The target is ribonuclease VapC from Actinomycetota: MTTAAQTRPVLVDTNVASYMLVRSGEQRALWSEHLLGRVLVIAVQTRVELLALPLTNNWGERKANRLVETLEGLPVVPVDVEVQQRYVALSAWGRRTGHAIGQPAQVADRWIAATALAHDLELATQDGHFDGIPDLKRLPAV

The starting antibody Fv, with heavy (HC) and light (LC) chains each numbered sequentially: VH: EVKLEESGGGLVQPGGSMKLSCAASGFPFSSFLMDWVRQSPEKGLEWVAEIKFKSLNYATNYAESVKGRFTISRDDSRSVVYLQMNNLKPEDTGIYYCTGMRFAYWGQGTTLTVSS VL: DIVLTQSPASLAVSLGQRATISCRASESLEYDGENELNWFQQKAGQPPKFLIYAASQLFSGVPARFSGSGSGTDFSLIIHPVEEDDTAVYFCQQALTTPLTFGGGTKLEIK

In silico complex, binder last:
């Protein structure tokens, strides 16, 4: 709490968010310690992916409702014009340079990276697909 | 600083084999596809092969003139890309360049000469 | 395969003047509102150096006296003003589809 005003938020990708909010075990403990004292935010893409989990995995009502309640307390970075512009630029750059982020299958990660770039946020991820993107700030992996 | 350093070129007889290596550093090698390009006086600059990355199962593409004879591969843990060249022909003679970030960076090249 | 035809094969230009190098593609290089045409410079004994992407966009560190123009099938590299250091062979290259192909090159000499 005391560091929120002095520390920029960290954008967590879908996998990291899943470890902290949905799963249990070693990964949850590692990420919780790694992100201790940081304000966490997610992209719209991550919110949608997490909200889809109860439906695609046929969760029971209690488990599904608990996730929704948890997500209601988690700030979401909106898809504004700057996020859209960064997404378009990433798509073009990735295609031109042969970077993985430019592949058609990487739509989700491209939105997450665009969100981080548009708002100058550090990205917490274990995914190497984000390596080498200009100006993208990465938290060290666990 | 991006560095690409080819090795393995030399003189070989027609029908022979050669393996080129390219050591890469200074960029996130495993996130980018890699290419080989060759250059000769007769044909100029000629794209030879590309190899993608892990998420696309290291998919490859080849120029028709080398398909079936050349094999591009990579080792992400060592940041090296390879070109195995079999059944070499005189028309394969040239300078072979390793390139990164789709031709943004080039190595110094290694010369292959296929001659009797 | 997409064939790129450059002209002239060589030219000599006085210091400080304009050099114009043409590249014609056998089919349109337009993709999603962009033209997939690059330009490279190669000095003697060196590998090619990236100059321009997407027909007109300067690569990082390239002097503003280099510019590119054109669309569809017809493209130009313009060097103005020409400097002594510009003696090289210049290549266009299409990035639309594999096999990726290069033009035959244009040799620029400074008088």
């Amino acid at each position: 709490m005391t560091t929120a005003a002095q520390t920029r938020p960290v954008l967590v990708d879908t996998n990291v968010a899943s470890y902290m909010l949905v799963r249990s075990g070693e990964q949850r403990a590692l990420w919780s310690e790694h992100l201790l004292g940081r304000v966490l935010v997610i992209a719209v893409q991550t919110r949608v992916e997490l909200l889809a989990l109860p439906l695609t995995n046929n969760w029971g009502e209690r488990k599904a409702n608990r996730l929704v309640e948890t997500l209601e307390g988690l700030p979401v970075v909106p898809v504004d014009v700057e996020v859209q512009q960064r997404y378009v630029a990433l798509s073009a750059w990735g295609r031109r340079t042969g970077h993985a982020i430019g592949q058609p299958a990487q739509v989700a990660d491209r939105w997450i990276a665009a969100t981080a770039l548009a708002h100058d946020l550090e990205l917490a991820t274990q995914d190497g697909h984000f390596d080498g993107i200009p100006d993208l700030k990465r938290l060290p992996a666990v | 600083e991006v560095k690409l350093e080819e090795s393995g070129g030399g003189l070989v007889q027609p029908g022979g084999s050669m393996k080129l290596s390219c050591a890469a550093s200074g960029f996130p090698f495993s996130s980018f596809l890699m290419d080989w390009v060759r250059q000769s006086p007769e044909k100029g600059l000629e794209w030879v092969a590309e190899i993608k990355f892990k998420s696309l199962n290291y998919a490859t593409n080849y120029a028709e003139s080398v398909k079936g004879r050349f094999t591009i591969s990579r080792d992400d843990s060592r940041s090296v890309v390879y070109l195995q060249m079999n059944n070499l022909k005189p028309e394969d003679t040239g300078i072979y360049y390793c390139t990164g970030m789709r031709f943004a960076y080039w190595g110094q090249g290694t010369t292959l000469t296929v001659s009797s | 395969d997409i064939v790129l035809t450059q002209s002239p094969a060589s030219l000599a230009v006085s210091l400080g003047q304009r050099a114009t190098i043409s590249c014609r593609a056998s089919e349109s290089l337009e993709y999603d509102g962009e033209n997939e045409l690059n330009w490279f410079q190669q000095k003697a004994g060196q590998p090619p150096k990236f100059l321009i992407y997407a027909a007109s966009q300067l690569f990082s560190g390239v002097p503003a006296r280099f510019s590119g123009s054109g669309s569809g099938t017809d493209f130009s590299l313009i060097i103005h003003p020409v400097e002594e250091d510009d003696t090289a062979v210049y290549f266009c290259q299409q990035a639309l589809t594999t096999p990726l192909t290069f033009g035959g090159g244009t040799k620029l000499e400074i008088k």

All structures and binding outcomes here are computed predictions, and none has been measured in an experiment.

## Variant 1

Assuming the binder acquires HC P28Y and HC F32H, the complex is predicted to be far less stable. In the starting CDR-H1, P28 rests against target D131 and G132, and F32 against target W93, T97 and H99. The variant has no reliable modelled pose. Either the added bulk at 28 or the more polar ring at 32 could be responsible.

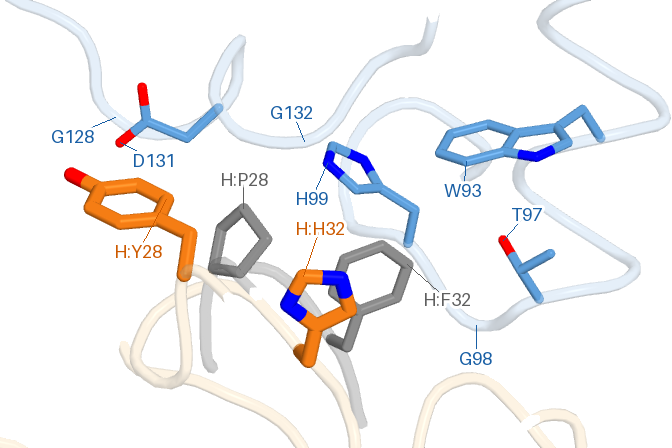
HC F32H and P28Y overlaid on the earlier pose near target W93, H99 and D131, with old side chains gray, new ones orange and target residues blue. These views use one predicted model apiece and draw its polar contacts as dashes; the discussion ignores those that don't recur across predictions.

## Variant 2

Carrying HC S31I, F32T and M101L, the binder is predicted to bind far worse than the working design, still the starting sequence. HC S31 normally lies against target H99 and hydrogen bonds to the backbones of target A100 and G128, while HC M101 in CDR-H3 only grazes target T97. The variant cannot be placed with confidence. Losing a polar side chain and its aromatic neighbour may disrupt CDR-H1, but no change is tested alone here.

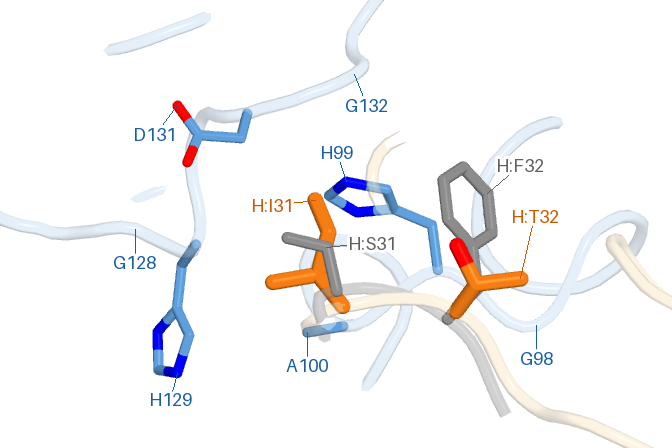
HC S31I and F32T overlaid on the earlier pose near target H99, A100 and G128.

## Variant 3

Under HC P28T, HC F53L and LC Y53F, predicted binding is severely impaired. HC F53 in CDR-H2 had covered target H99, A100 and Q103, and the framework residue LC Y53 had leaned on target R96. The changes remove a rigid proline, an aromatic ring and a hydroxyl together, and no dependable pose remains to show which loss matters.

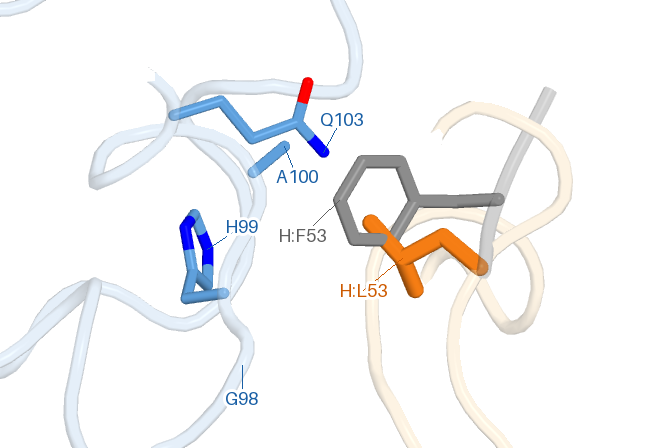
HC F53L beside target H99, A100 and Q103.

## Variant 4

If the binder acquires LC E36Y, the complex is expected to be much less stable. This CDR-L1 glutamate forms a salt bridge with target R95, which neutral tyrosine cannot reproduce. That loss may matter in this sequence background, but the variant's placement is too uncertain to establish a cause.

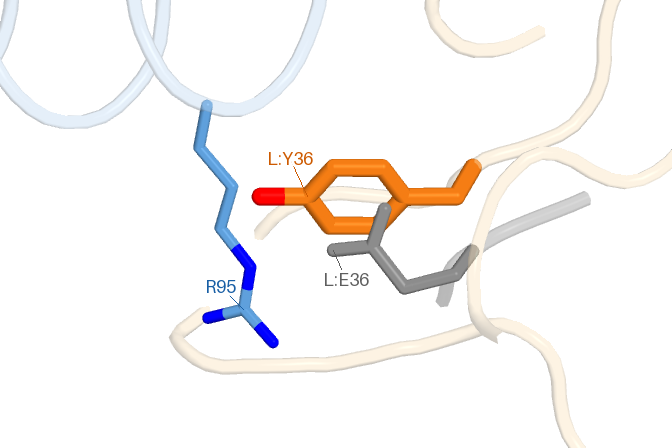
LC E36Y beside target R95.

## Variant 5

Carrying HC P28A, HC F103L and LC E36Y, the binder is predicted to bind better than the working design. HC A28 keeps the contact with target D131 but not G132, and nearby HC S31 gains a hydrogen bond to the target D131 backbone. LC Y36 now lies against target R95 and hydrogen bonds to it. HC 103, in CDR-H3, has no consistent target contact before or after.

Since the same tyrosine fared badly alone, one or both HC changes apparently let the interface accommodate it, perhaps by adjusting loop shape. All three changes enter the working design.

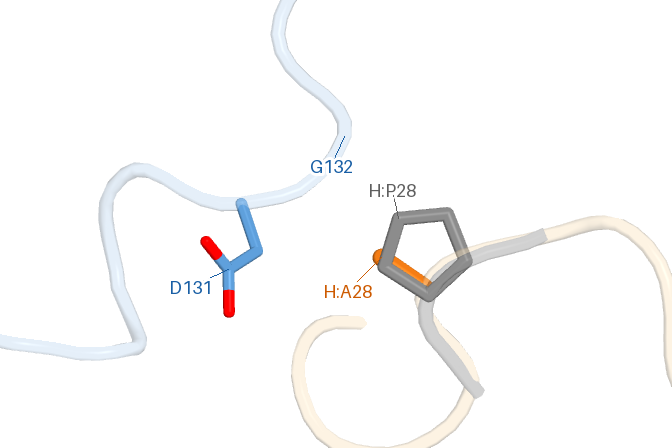
HC P28A beside target D131 and G132.

## Variant 6

With HC F32I and F53A, modelled binding is greatly impaired, and no trustworthy pose emerges. Both phenylalanines touch target H99 in the working design, and between them they also reach target W93, T97, A100 and Q103. Smaller aliphatic side chains probably leave much of that surface uncovered.

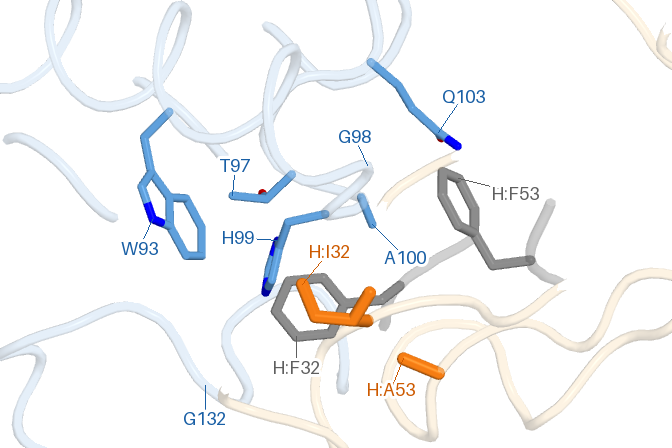
HC F32I and F53A among target W93, T97, H99, A100 and Q103.

## Variant 7

Assuming the binder takes on HC F32W and LC Y31W, the computed complex is far less stable. HC F32 had fitted against target W93, T97 and H99, and LC Y31 in CDR-L1 against target R95. Both sites stay aromatic, yet the binder finds no convincing position. Tryptophan may be too large at one or both.

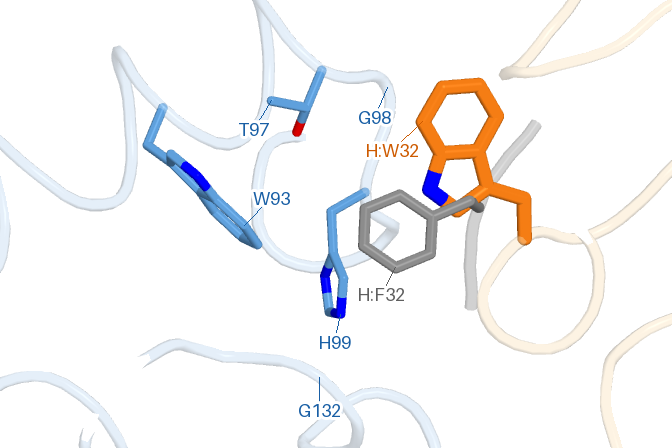
HC F32W beside target W93, T97 and H99.

## Variant 8

Carrying HC A104Q and LC L96V, the binder is expected to bind better than the working design. Neither original residue makes a lasting target contact. Now HC Q104 in CDR-H3 brushes target T97, LC V96 in CDR-L3 makes a backbone hydrogen bond to target R95, and the unchanged LC E34 gains a salt bridge with target R96.

Neither new bond uses a new side chain, which suggests that the loops settle more favorably around the two arginines. The changes share the credit, and both are kept.

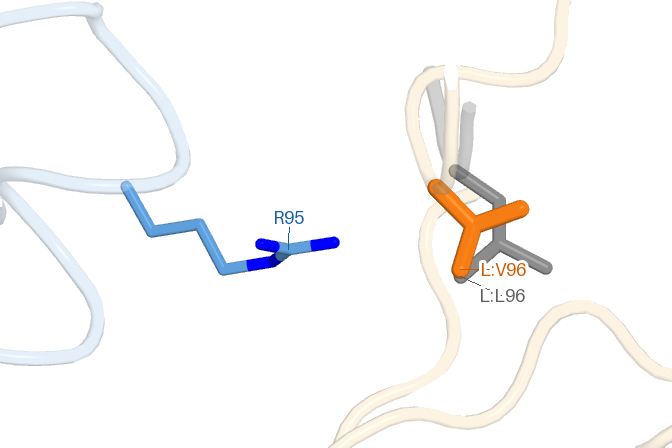
LC L96V beside target R95.

## Variant 9

Under LC Y36N, predicted binding is preserved. Asparagine keeps the hydrogen bond to target R95 but gives up the tyrosine's packing against target R95 and R96. A polar partner for the arginine therefore seems sufficient in this background. With no clear gain, the working design retains LC Y36.

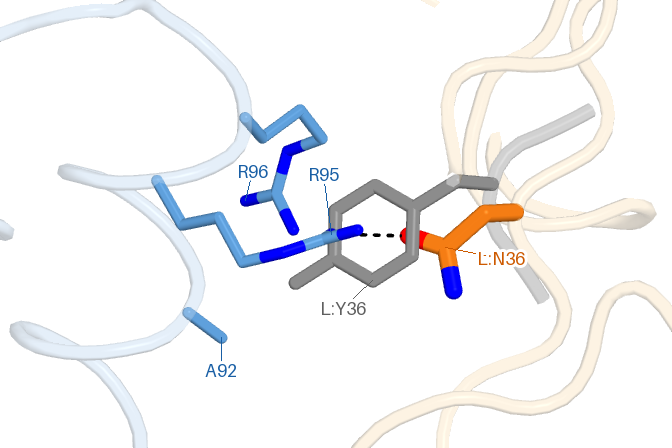
LC Y36N beside target A92, R95 and R96.

## Variant 10

If the binder acquires HC A28L and LC Y31W, the complex is predicted to be much less stable. The old residues touch target D131 and R95 respectively, and the new ones cannot be located reliably. LC Y31W has now appeared in two large losses, which makes it suspect, although leucine could also crowd target D131.

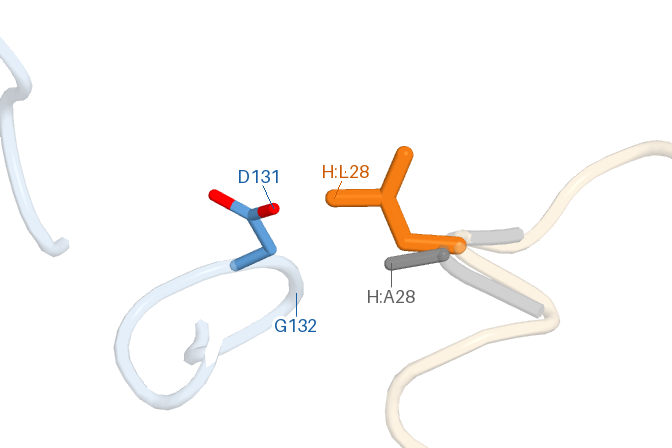
HC A28L beside target D131 and G132.

## Variant 11

Carrying HC M101I, the binder is modelled as binding worse than the working design. Methionine by now sits against target T97, and so does isoleucine, so the contacts do not explain the drop. The flexible, unbranched methionine may simply fit CDR-H3 better.

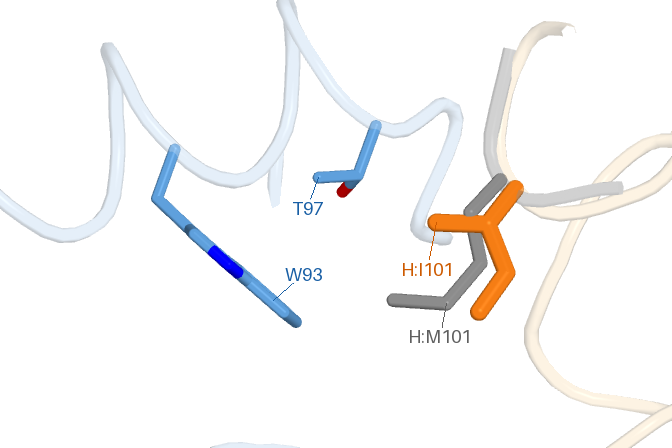
HC M101I beside target W93 and T97.

## Variant 12

Under HC A28T and LC Y31K, computed binding is impaired. HC T28 maintains the contact with target D131, whereas LC K31 loses the tyrosine's hold on target R95. An aromatic ring can lie along an arginine, while lysine brings a like charge. That makes the LC change the likelier cause, though it is not isolated.

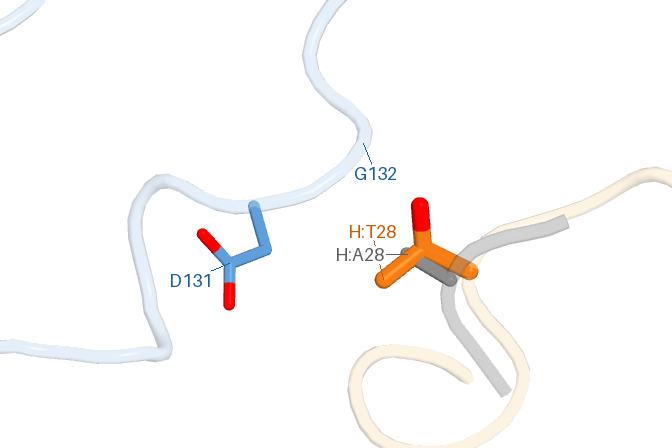
HC A28T beside target D131 and G132.

## Variant 13

Assuming the binder acquires LC Y53Q, the complex is expected to be about as stable as before. Glutamine rests against target R96 as tyrosine does, so this framework contact does not appear to need a ring. The working design keeps LC Y53.

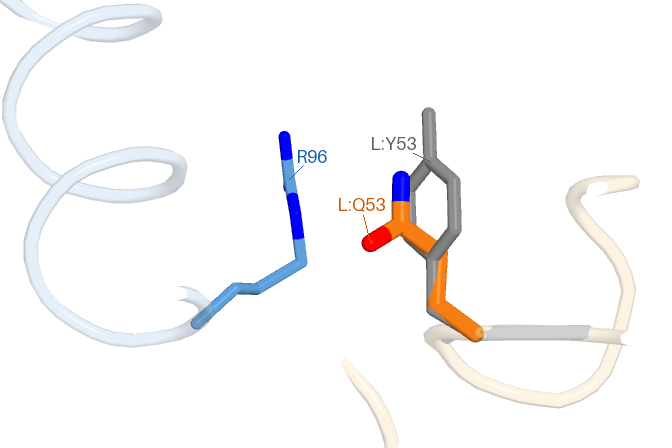
LC Y53Q beside target R96.

## Variant 14

Carrying HC R102Y and LC Y31F, the binder is predicted to bind far worse than the working design. HC R102 in CDR-H3 had pressed against target T97, with a hydrogen bond joining their backbones, and LC Y31 had touched target R95. The variant yields no credible pose. Tyrosine at HC 102 could in principle keep a backbone bond but might distort the loop, and the lost hydroxyl at LC 31 may also count.

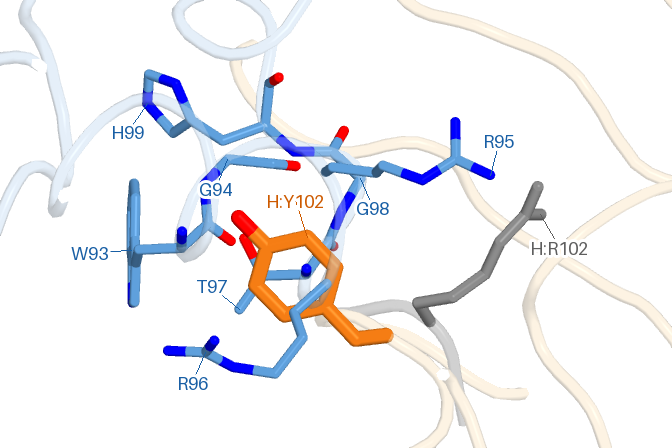
HC R102Y overlaid on the earlier pose near target R95, R96 and T97.

## Variant 15

With HC L56A, predicted binding is improved. Leucine in CDR-H2 lies against target Q103, while alanine hardly reaches it. Reduced contact does not itself explain a gain, but trimming a hydrophobic side chain next to a polar glutamine may let the loop settle more comfortably. The change joins the working design.

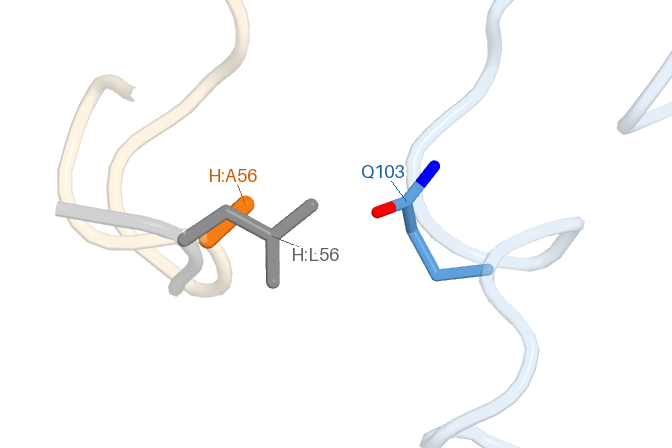
HC L56A beside target Q103.

## Variant 16

If the binder takes on HC S31N, the modelled complex is about as stable as before. Asparagine preserves the contact with target H99 and the hydrogen bonds to the backbones of target A100, G128 and D131. It also reaches target H129, without evident benefit. Either small polar residue seems to serve, and HC S31 stays.

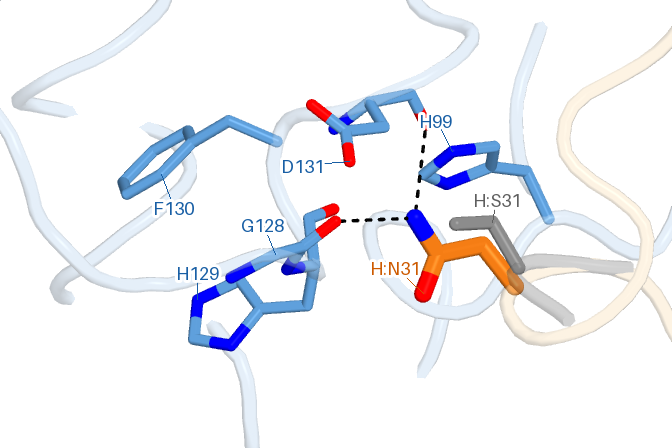
HC S31N beside target H99, G128, H129 and D131.

## Variant 17

Carrying HC F32T, the binder is expected to bind worse than the working design. Phenylalanine fits snugly against target W93, T97 and H99, whereas threonine only skims target T97, G98 and H99. HC S31 also loses its hydrogen bond to the target D131 backbone. This isolated change suggests that the ring both fills the site and steadies its neighbour, and HC F32 is retained.

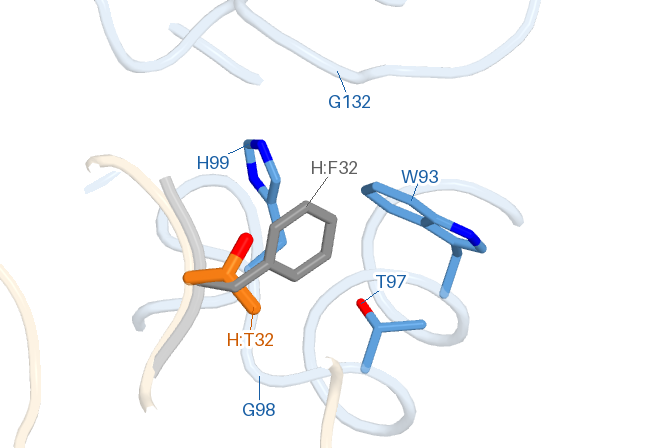
HC F32T beside target W93, T97, G98 and H99.

## The final design

The best design overall is variant 15, which carries HC P28A, L56A, F103L and A104Q with LC E36Y and L96V. It is predicted to bind far better than the start, and its interface is modelled with confidence.

Final sequence: VH: EVKLEESGGGLVQPGGSMKLSCAASGFAFSSFLMDWVRQSPEKGLEWVAEIKFKSANYATNYAESVKGRFTISRDDSRSVVYLQMNNLKPEDTGIYYCTGMRLQYWGQGTTLTVSS VL: DIVLTQSPASLAVSLGQRATISCRASESLEYDGENYLNWFQQKAGQPPKFLIYAASQLFSGVPARFSGSGSGTDFSLIIHPVEEDDTAVYFCQQAVTTPLTFGGGTKLEIK

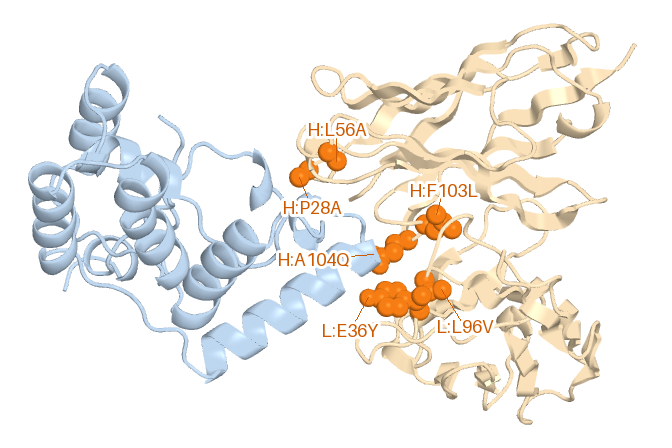
The whole final complex, with the target pale blue, the binder pale orange and side chains that differ from the start as orange spheres.

## What this target wants

The predictions favor a heavy chain that follows the target backbone from T97 to A100. HC R102, L33 and S31 make backbone-to-backbone hydrogen bonds with target T97, G98 and A100 respectively, while HC F32 and F53 meet target H99. Phenylalanine at HC 32 is the best supported preference, since every variant replacing it fares worse. HC F53 and R102 also look worth keeping, although they are only altered alongside other positions.

Around this core, the predictions favor small residues: serine or asparagine at HC 31, alanine at HC 56 and, less certainly, alanine at HC 28. HC S55 adds a hydrogen bond to target H129 in the final model. At HC 101, methionine is preferred to isoleucine.

The light chain serves target R95 and R96. The favored arrangement gives R95 a tyrosine at LC 31, a hydrogen bonding side chain at LC 36 and a backbone bond from LC 96. It gives R96 an acidic partner at LC 34 and tyrosine or glutamine at LC 53.

The predictions argue against shrinking HC F32 and, on the weaker evidence of combined changes, against bulky residues at HC 28, tryptophan at HC 32, and tryptophan or lysine at LC 31. They also caution against judging a change in only one background: LC E36Y sharply lowers predicted binding alone, yet belongs to the best design.